Shaping an antibody interface against a Paenibacillus HNH endonuclease

The starting design is an antibody Fv whose VH and VL chains close around a loop of its target, an HNH endonuclease from Paenibacillus. Both structures and binding effects are computational predictions, with no experimental measurements behind them.

Target sequence: MDPSEDRCECCGRSGVETTIHHLTPKEYGGVKLPTALLCIPCHRHIHHLFTNKQLIDLELTTISALQLNPAMQSFIRWIRKTPPGTIPKSRKSRNVRRRR

Starting design: VH: EVKLQESGGGLVQPGGSMKLSCVASGFTFSRADASWVRQSPEKGLEWVAEIEIKKKNYATHYAESVKGKFIISRDDSKSRLYLQMNSLRAEDTGIYYCVLLRQGQFLEEYWGQGTSVTVSS VL: DIQLTQSPAFMAASPGEKVTITCSVSSSPKGGVMHWYQQKSETSPKPWIYGTSNLFSGVPVRFSGSGSGTSYSLTISSMEAEDAATYYCQQYYNNRYTFGGGTKLEIK

Computed backbone of the complex, before any changes:
């Protein structure tokens, strides 16, 4: 694995399996716009906290914006205590559950 | 230097089959989503099919006009993209381009020079 | 599926003229963007503008892109002879790409 591909751009942990996150959702025209490599827990948690519409409306379309979001900051602090390769369960936020 | 070379085109009878190939060099093929786009005087530019990278489970998508007839595939170890074309008709005539798209902080998009396909009796 | 309609289908411009080419979308996709390609005779299309307004490397700064919703434009602030080409718009929606029919731009 390329060392740059095993580092999560959201939480900063290395030695993790990464997935591709479209920072602007593809549903909203993001298919040719920037992407980020995220570990599975971070990528899953973003979609548990926010719908695609909320990502657009809250301008959570950059890594910096995601890292500065209070709910994401709480998750990042927590996930950094988790060994690489562990995929803990997460809970969707109230807003996501009501809108899915 | 990025180079994309298509091959496998030519003349084929209606109802026939043909397999196109594209080889990439100077570029990490396995990090790019890959697609075929065709062009004809009658229909202009038409996107044909896409196959995504391994991290996206090699997901495939097809234009409605070719769904069930064409099969896109890739071999990352050989840096090759393929298009198996079956049940060919005159409207499948055109120049077929290999297109590679890599996302990151910036968009990279590369096109080959095309291979000509003529479906005629 | 969406349809992209380019206008005009053909135009000619003198050196130094401002050129505007439009691309209309049959229905407004959520947060849509538009991509543009330049194609000259006997060559493959070249990526030109992506994400509505981002120029690919090597594209002259006299080119710009704009628009939202169902209407998008490619503008050349001052036509040059090398800008004579066919321009295509492209949009992604629902796992598919669609191209416009093209605008052929000639130099007077």
């Amino acid at each position: 694995m390329d060392p740059s591909e095993d580092r999560c751009e959201c939480c900063g942990r290395s030695g993790v399996e990464t997935t591709i996150h479209h920072l602007t959702p593809k549903e909203y025209g993001g298919v040719k716009l920037p992407t980020a490599l995220l570990c599975i827990p971070c990528h899953r948690h973003i979609h548990h906290l926010f719908t695609n519409k909320q990502l657009i409306d809250l301008e959570l379309t950059t890594i910096s914006a995601l890292q500065l979001n209070p709910a994401m900051q709480s998750f990042i602090r927590w996930i950094r205590k988790t060994p690489p390769g562990t995929i803990p369960k997460s809970r969707k936020s109230r807003n996501v559950r009501r809108r899915r | 230097e990025v180079k994309l070379q298509e091959s496998g085109g030519g003349l084929v009878q209606p109802g026939g089959s043909m397999k196109l190939s594209c080889v990439a060099s100077g570029f990490t093929f396995s990090r790019a989503d890959a697609s075929w786009v065709r062009q004809s005087p009658e229909k202009g530019l038409e996107w044909v099919a896409e196959i995504e990278i391994k991290k996206k489970n090699y997901a495939t998508h097809y234009a409605e006009s070719v769904k069930g007839k064409f099969i896109i595939s890739r071999d990352d170890s050989k840096s090759r993209l393929y298009l198996q074309m079956n049940s060919l008709r005159a409207e499948d005539t055109g120049i077929y381009y290999c297109v590679l798209l890599r996302q990151g902080q910036f968009l990279e998009e590369y096109w080959g020079q095309g291979t000509s396909v003529t479906v005629s009796s | 599926d969406i349809q992209l309609t380019q206008s005009p289908a053909f135009m000619a411009a003198s050196p130094g003229e401002k050129v505007t080419i439009t691309c209309s979308v049959s229905s407004s996709p959520k947060g849509g963007v538009m991509h543009w390609y330049q194609q000259k005779s006997e060559t493959s299309p070249k990526p030109w503008i992506y994400g509505t307004s981002n120029l690919f490397s090597g594209v002259p700064v006299r080119f710009s892109g704009s628009g939202s919703g169902t209407s998008y434009s490619l503008t050349i602030s001052s036509m040059e002879a090398e800008d004579a080409a066919t321009y295509y718009c492209q949009q992604y929606y629902n796992n598919r790409y669609t191209f416009g029919g093209g605008t052929k731009l000639e130099i007077k």

Numbering runs sequentially along each chain. Both chains surround target K32, which forms a salt bridge with VH E109. VH G104, in CDR-H3, hydrogen-bonds backbone to backbone with target strand residue T35. CDR-H2 rests on target I20, and VH R31 pairs with target D2 and E5. Each step is compared with the working design, the best so far.

What does VH I53->K do in CDR-H2? Prediction: the modelled interaction gets much weaker. Isoleucine packs against target I20, while lysine finds no lasting partner, and the bond from VH G104 to target T35 disappears too. In this setting, the hydrophobic contact may help seat the binder.

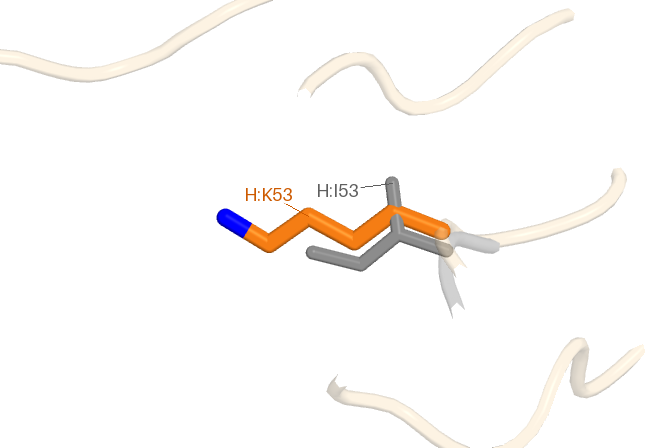
VH I53->K, with no target residue near enough to draw; close-ups show old side chains in gray, new ones in orange and target residues in blue. The close-ups each come from a single predicted structure, whose polar contacts are dashed; a bond that most other predictions lack is treated as absent in the text.

How does VH R31->K + VH L101->F + VH Q103->P fare? Prediction: the modelled interaction is essentially unchanged. Lysine keeps the salt bridge to target D2 but drops E5, and phenylalanine packs on target K32 as leucine does. Proline gives up glutamine's bonds to the target backbone, possibly offset by new bonds from VH G104 and Q105 to target T35. The starting design stays.

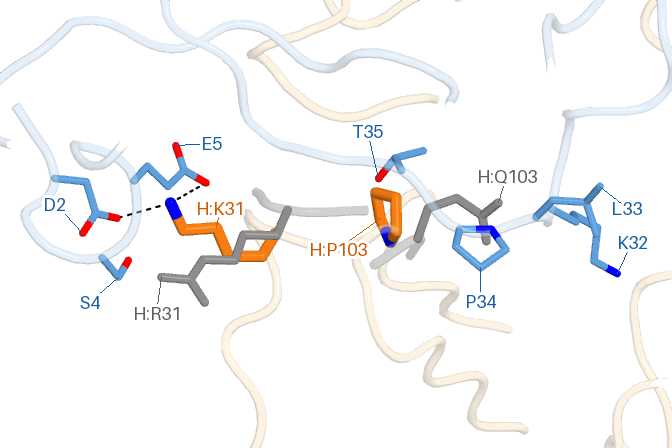
VH Q103->P and VH R31->K, with target D2, E5, K32 and T35.

What about VL Y97->I in CDR-L3? Prediction: it stabilizes the complex and enters the working design. Tyrosine lies against target V31 and K32, whereas isoleucine makes no lasting contact. Target K32 trades VH E109 for salt bridges with VH D33 and E50, so removing the ring may let it reach a better acidic site.

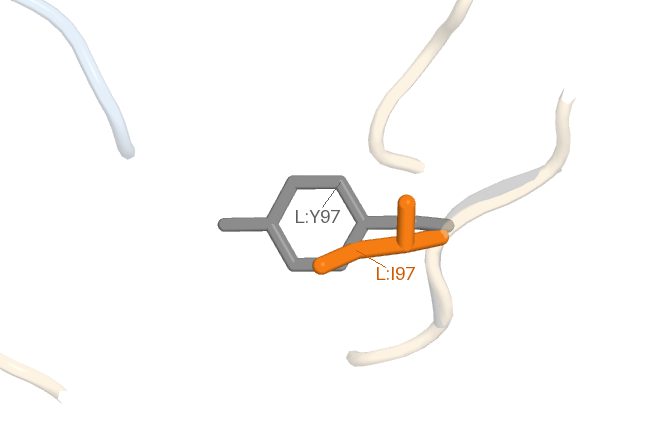
VL Y97->I, with no target residue near enough to draw.

What follows from VL Y50->I in the framework? Prediction: the complex is strongly destabilized. Tyrosine packs on target P34, but isoleucine only grazes target K32, which leaves VH D33 and returns to VH E109. Aromatic rings pack well against proline, and this pairing probably steadies the loop.

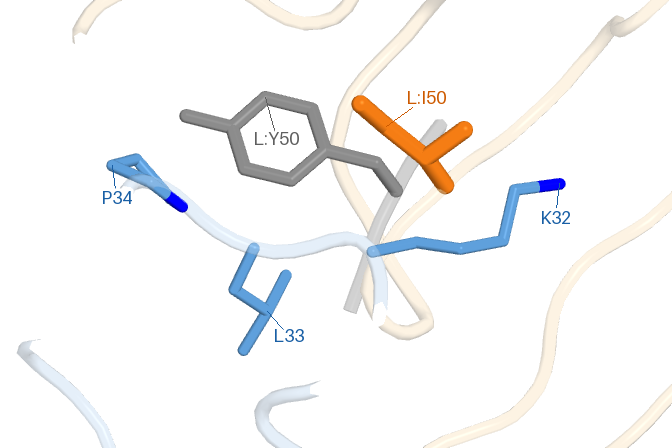
VL Y50->I, with target K32, L33 and P34.

What happens with VH G104->S? Prediction: the modelled interaction holds about level, and glycine stays. Serine keeps the same backbone bond to target T35, suggesting room for a small side chain but little benefit from it.

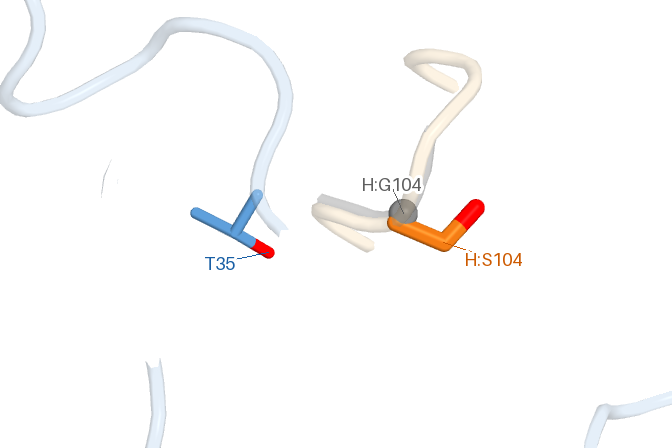
VH G104->S, with target T35.

And VH G104->E? Prediction: the modelled interaction gets far weaker. The backbone bond to target T35 is lost, glutamate merely brushes target I20 and T35, and the binder shifts. A long, charged side chain seems a poor fit where two backbones meet.

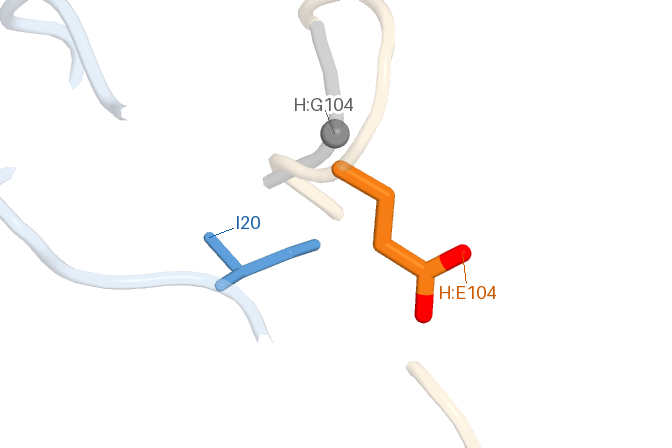
VH G104->E, with target I20.

Where does VH E52->I + VH K56->R + VH R102->L lead? Prediction: together they greatly destabilize the complex. Position 52 makes only glancing contact either way. Arginine at 56 loses lysine's packing on target I20, leucine at 102 cannot keep the salt bridge to target D2, and the binder moves. Either loss could contribute.

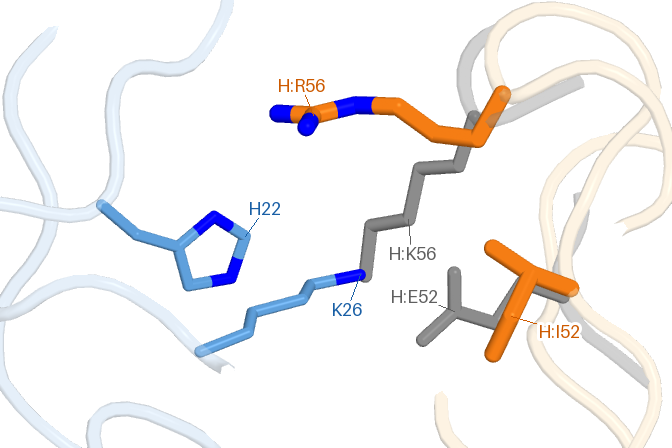
VH K56->R and VH E52->I, with target H22 and K26.

What comes of VH I53->K + VH L101->F? Prediction: the modelled interaction gets stronger, and both are carried forward. Position 53 now only skims target I20 with either side chain, which may explain why lysine is tolerated this time. Phenylalanine, like leucine, packs on target K32, while VH D33 loses its salt bridge there. An unfavorable approach of VH K56 to that lysine also disappears, but the contacts do not clearly explain the gain or credit either replacement.

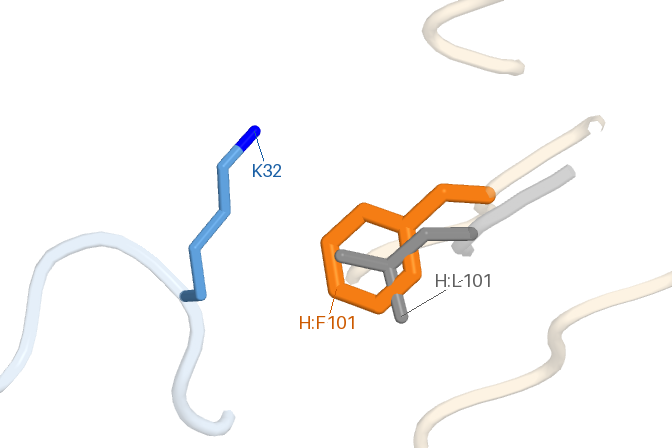
VH L101->F, with target K32.

How does VH F101->D + VH Q103->I play out? Prediction: the complex is sharply destabilized, with no reliable binding position. In the working design both residues pack on target K32, and glutamine also bonds to the backbone of target V31 and L33. Aspartate offers charge but little packing surface, and isoleucine's side chain cannot hydrogen-bond; either may matter.

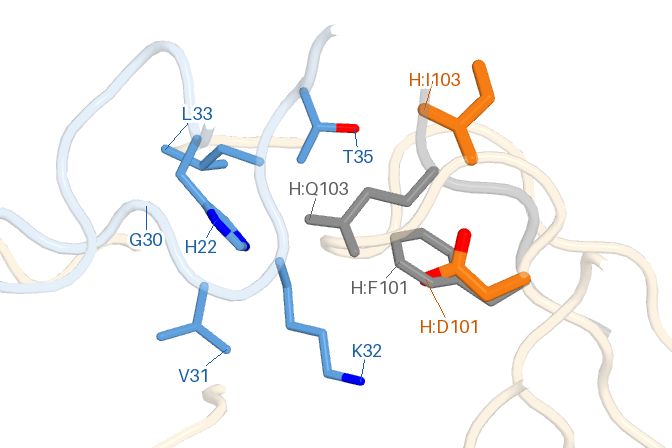
VH Q103->I and VH F101->D overlaid on the working design's pose, with target V31, K32, L33 and T35.

What is the effect of VL G51->D + VL Y92->H? Prediction: the modelled interaction gets much weaker, and the binder cannot be placed with confidence. Before the change, glycine sits just within reach of target L33 and tyrosine covers target V31 and K32. A charge beside leucine or a smaller, more polar ring could be responsible.

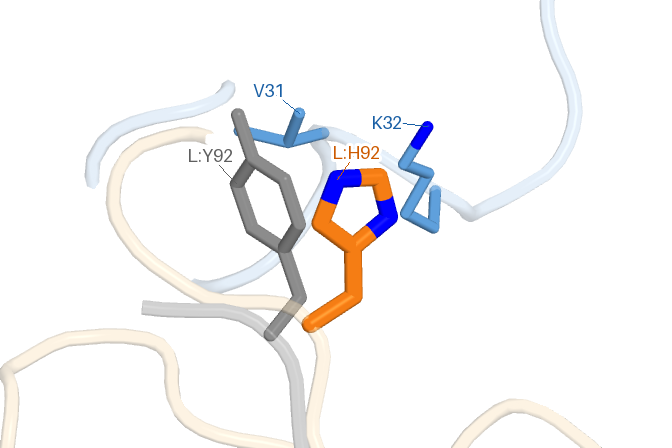
VL Y92->H overlaid on the working design's pose, with target V31 and K32.

What does VH D33->W + VH K53->I bring? Prediction: it strongly destabilizes the complex. Both old residues make only faint contact, while tryptophan packs on target H22 and isoleucine on target I20. However, the binder shifts, breaking the salt bridge from VH E50 to target K32 and a hydrogen bond from VH K55 to target T18. The added packing apparently cannot repay those losses.

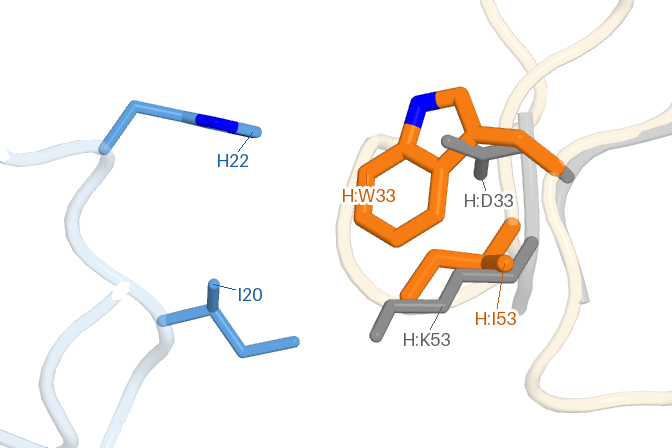
VH D33->W and VH K53->I, with target I20 and H22.

What about VH R31->Y + VH G104->E? Prediction: the modelled interaction weakens greatly, leaving no dependable pose. Arginine engages target D2, S4 and E5, and tyrosine lacks its charge. Yet glutamate at 104, facing target T35, is already damaging alone in an earlier step, so this says little about tyrosine.

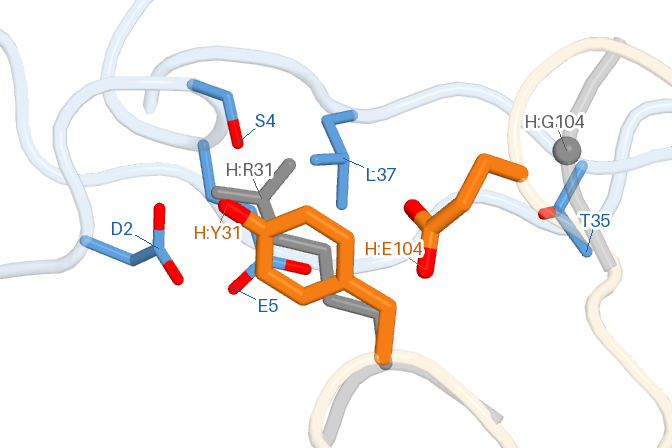
VH R31->Y and VH G104->E overlaid on the working design's pose, with target D2, S4, E5 and T35.

How does VH R31->H + VH F106->I + VL R96->Q turn out? Prediction: the trio stabilizes the complex and joins the working design. Histidine keeps the hydrogen bond to target S4 and the packing on E5, without the salt bridge to D2. The other two positions have no lasting target contact before or after. The contacts leave the gain unexplained, and no single replacement can claim it.

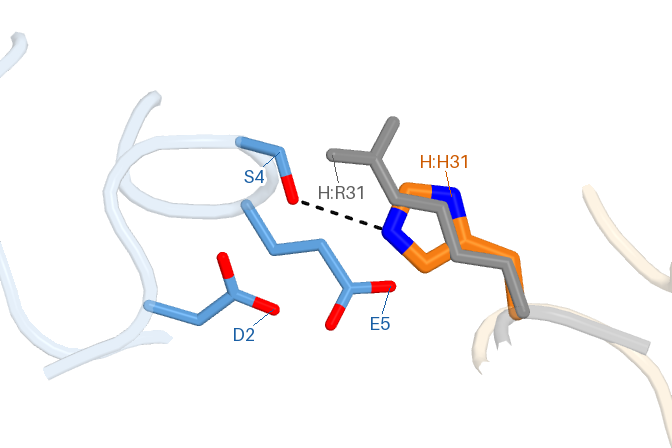
VH R31->H, with target D2, S4 and E5.

What does VH E50->A do in CDR-H2? Prediction: the modelled interaction gets far weaker, and no trustworthy pose emerges. Alanine removes the carboxylate that pairs with target K32. As the only change, it points to that salt bridge as an anchor.

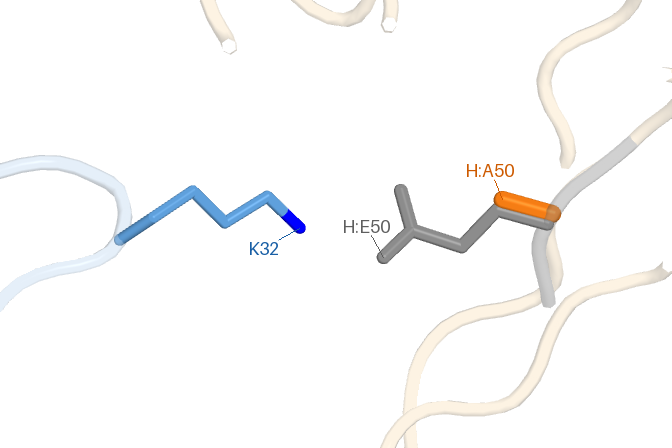
VH E50->A overlaid on the working design's pose, with target K32.

What happens with VH F101->W + VH Q103->I + VH L107->F? Prediction: the complex is heavily destabilized. Tryptophan loses phenylalanine's hold on target K32. Isoleucine packs along target K32 to P34 but lacks glutamine's hydrogen bonds, and position 107 moves from target L33 and P34 to K32 and L33. VH Q105 also loses its backbone bond to target T35, so extra hydrophobic bulk here seems a poor trade.

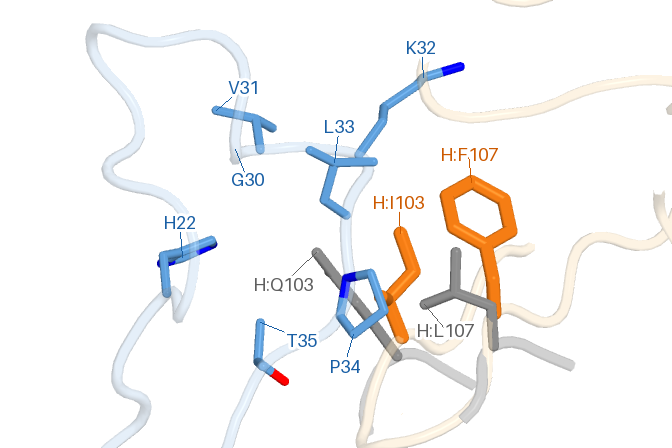
VH Q103->I and VH L107->F, with target V31, K32, L33, P34 and T35.

And VH L107->Y + VL G31->Y + VL G51->I? Prediction: the modelled interaction gets much weaker, with no credible placement. In the working design, leucine packs on target L33 and P34, VL G31 bonds to the backbone of target G29, and VL G51 grazes target L33. All three replacements add bulk, so crowding is plausible, though the culprit is unknown.

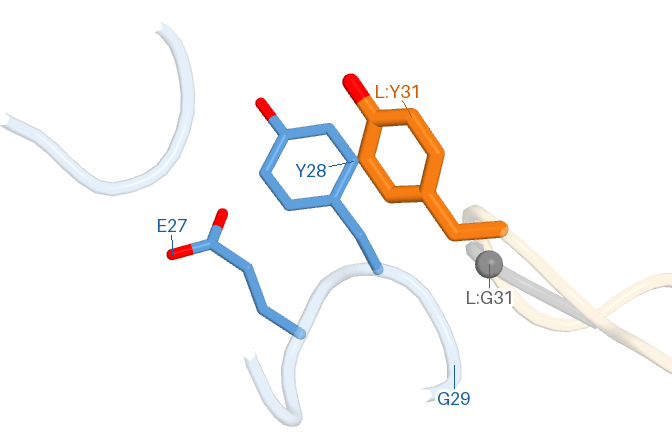
VL G31->Y overlaid on the working design's pose, with target E27, Y28 and G29.

The best design carries VH R31->H + VH I53->K + VH L101->F + VH F106->I + VL R96->Q + VL Y97->I. Its modelled interaction is far stronger than that of the starting design, and its interface is predicted with confidence.

Final design: VH: EVKLQESGGGLVQPGGSMKLSCVASGFTFSHADASWVRQSPEKGLEWVAEIEKKKKNYATHYAESVKGKFIISRDDSKSRLYLQMNSLRAEDTGIYYCVLFRQGQILEEYWGQGTSVTVSS VL: DIQLTQSPAFMAASPGEKVTITCSVSSSPKGGVMHWYQQKSETSPKPWIYGTSNLFSGVPVRFSGSGSGTSYSLTISSMEAEDAATYYCQQYYNNQITFGGGTKLEIK

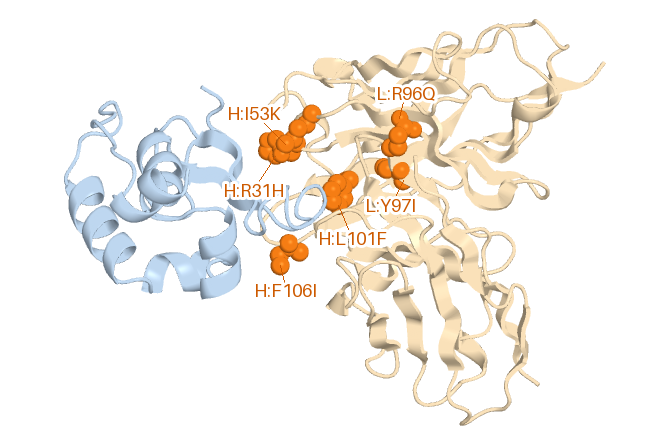
The whole final complex, with the target in pale blue, the binder in pale orange and side chains that differ from the start as orange spheres.

The predictions favor a binder built around target K32: an acid at VH 50 for its charge, VH F101 and VL Y92 packed against it, and isoleucine rather than tyrosine at VL 97. They favor an aromatic ring at VL 50 against target P34, and glycine or serine at VH 104 so that the backbone can bond with target T35.

The favored design also uses VH Q103 and Q105 for hydrogen bonds, VH L107 for packing on target L33 and P34, and VH K55 and K56 along target T18 and I20. At the edges, VH H31 meets target S4 and E5, and VL K30 pairs with target E27. The changes to avoid, by these predictions, are removing the acid at VH 50, swapping the VL 50 ring for isoleucine and putting glutamate at VH 104. Added bulk around the target loop is also disfavored, though that evidence comes only from combined replacements.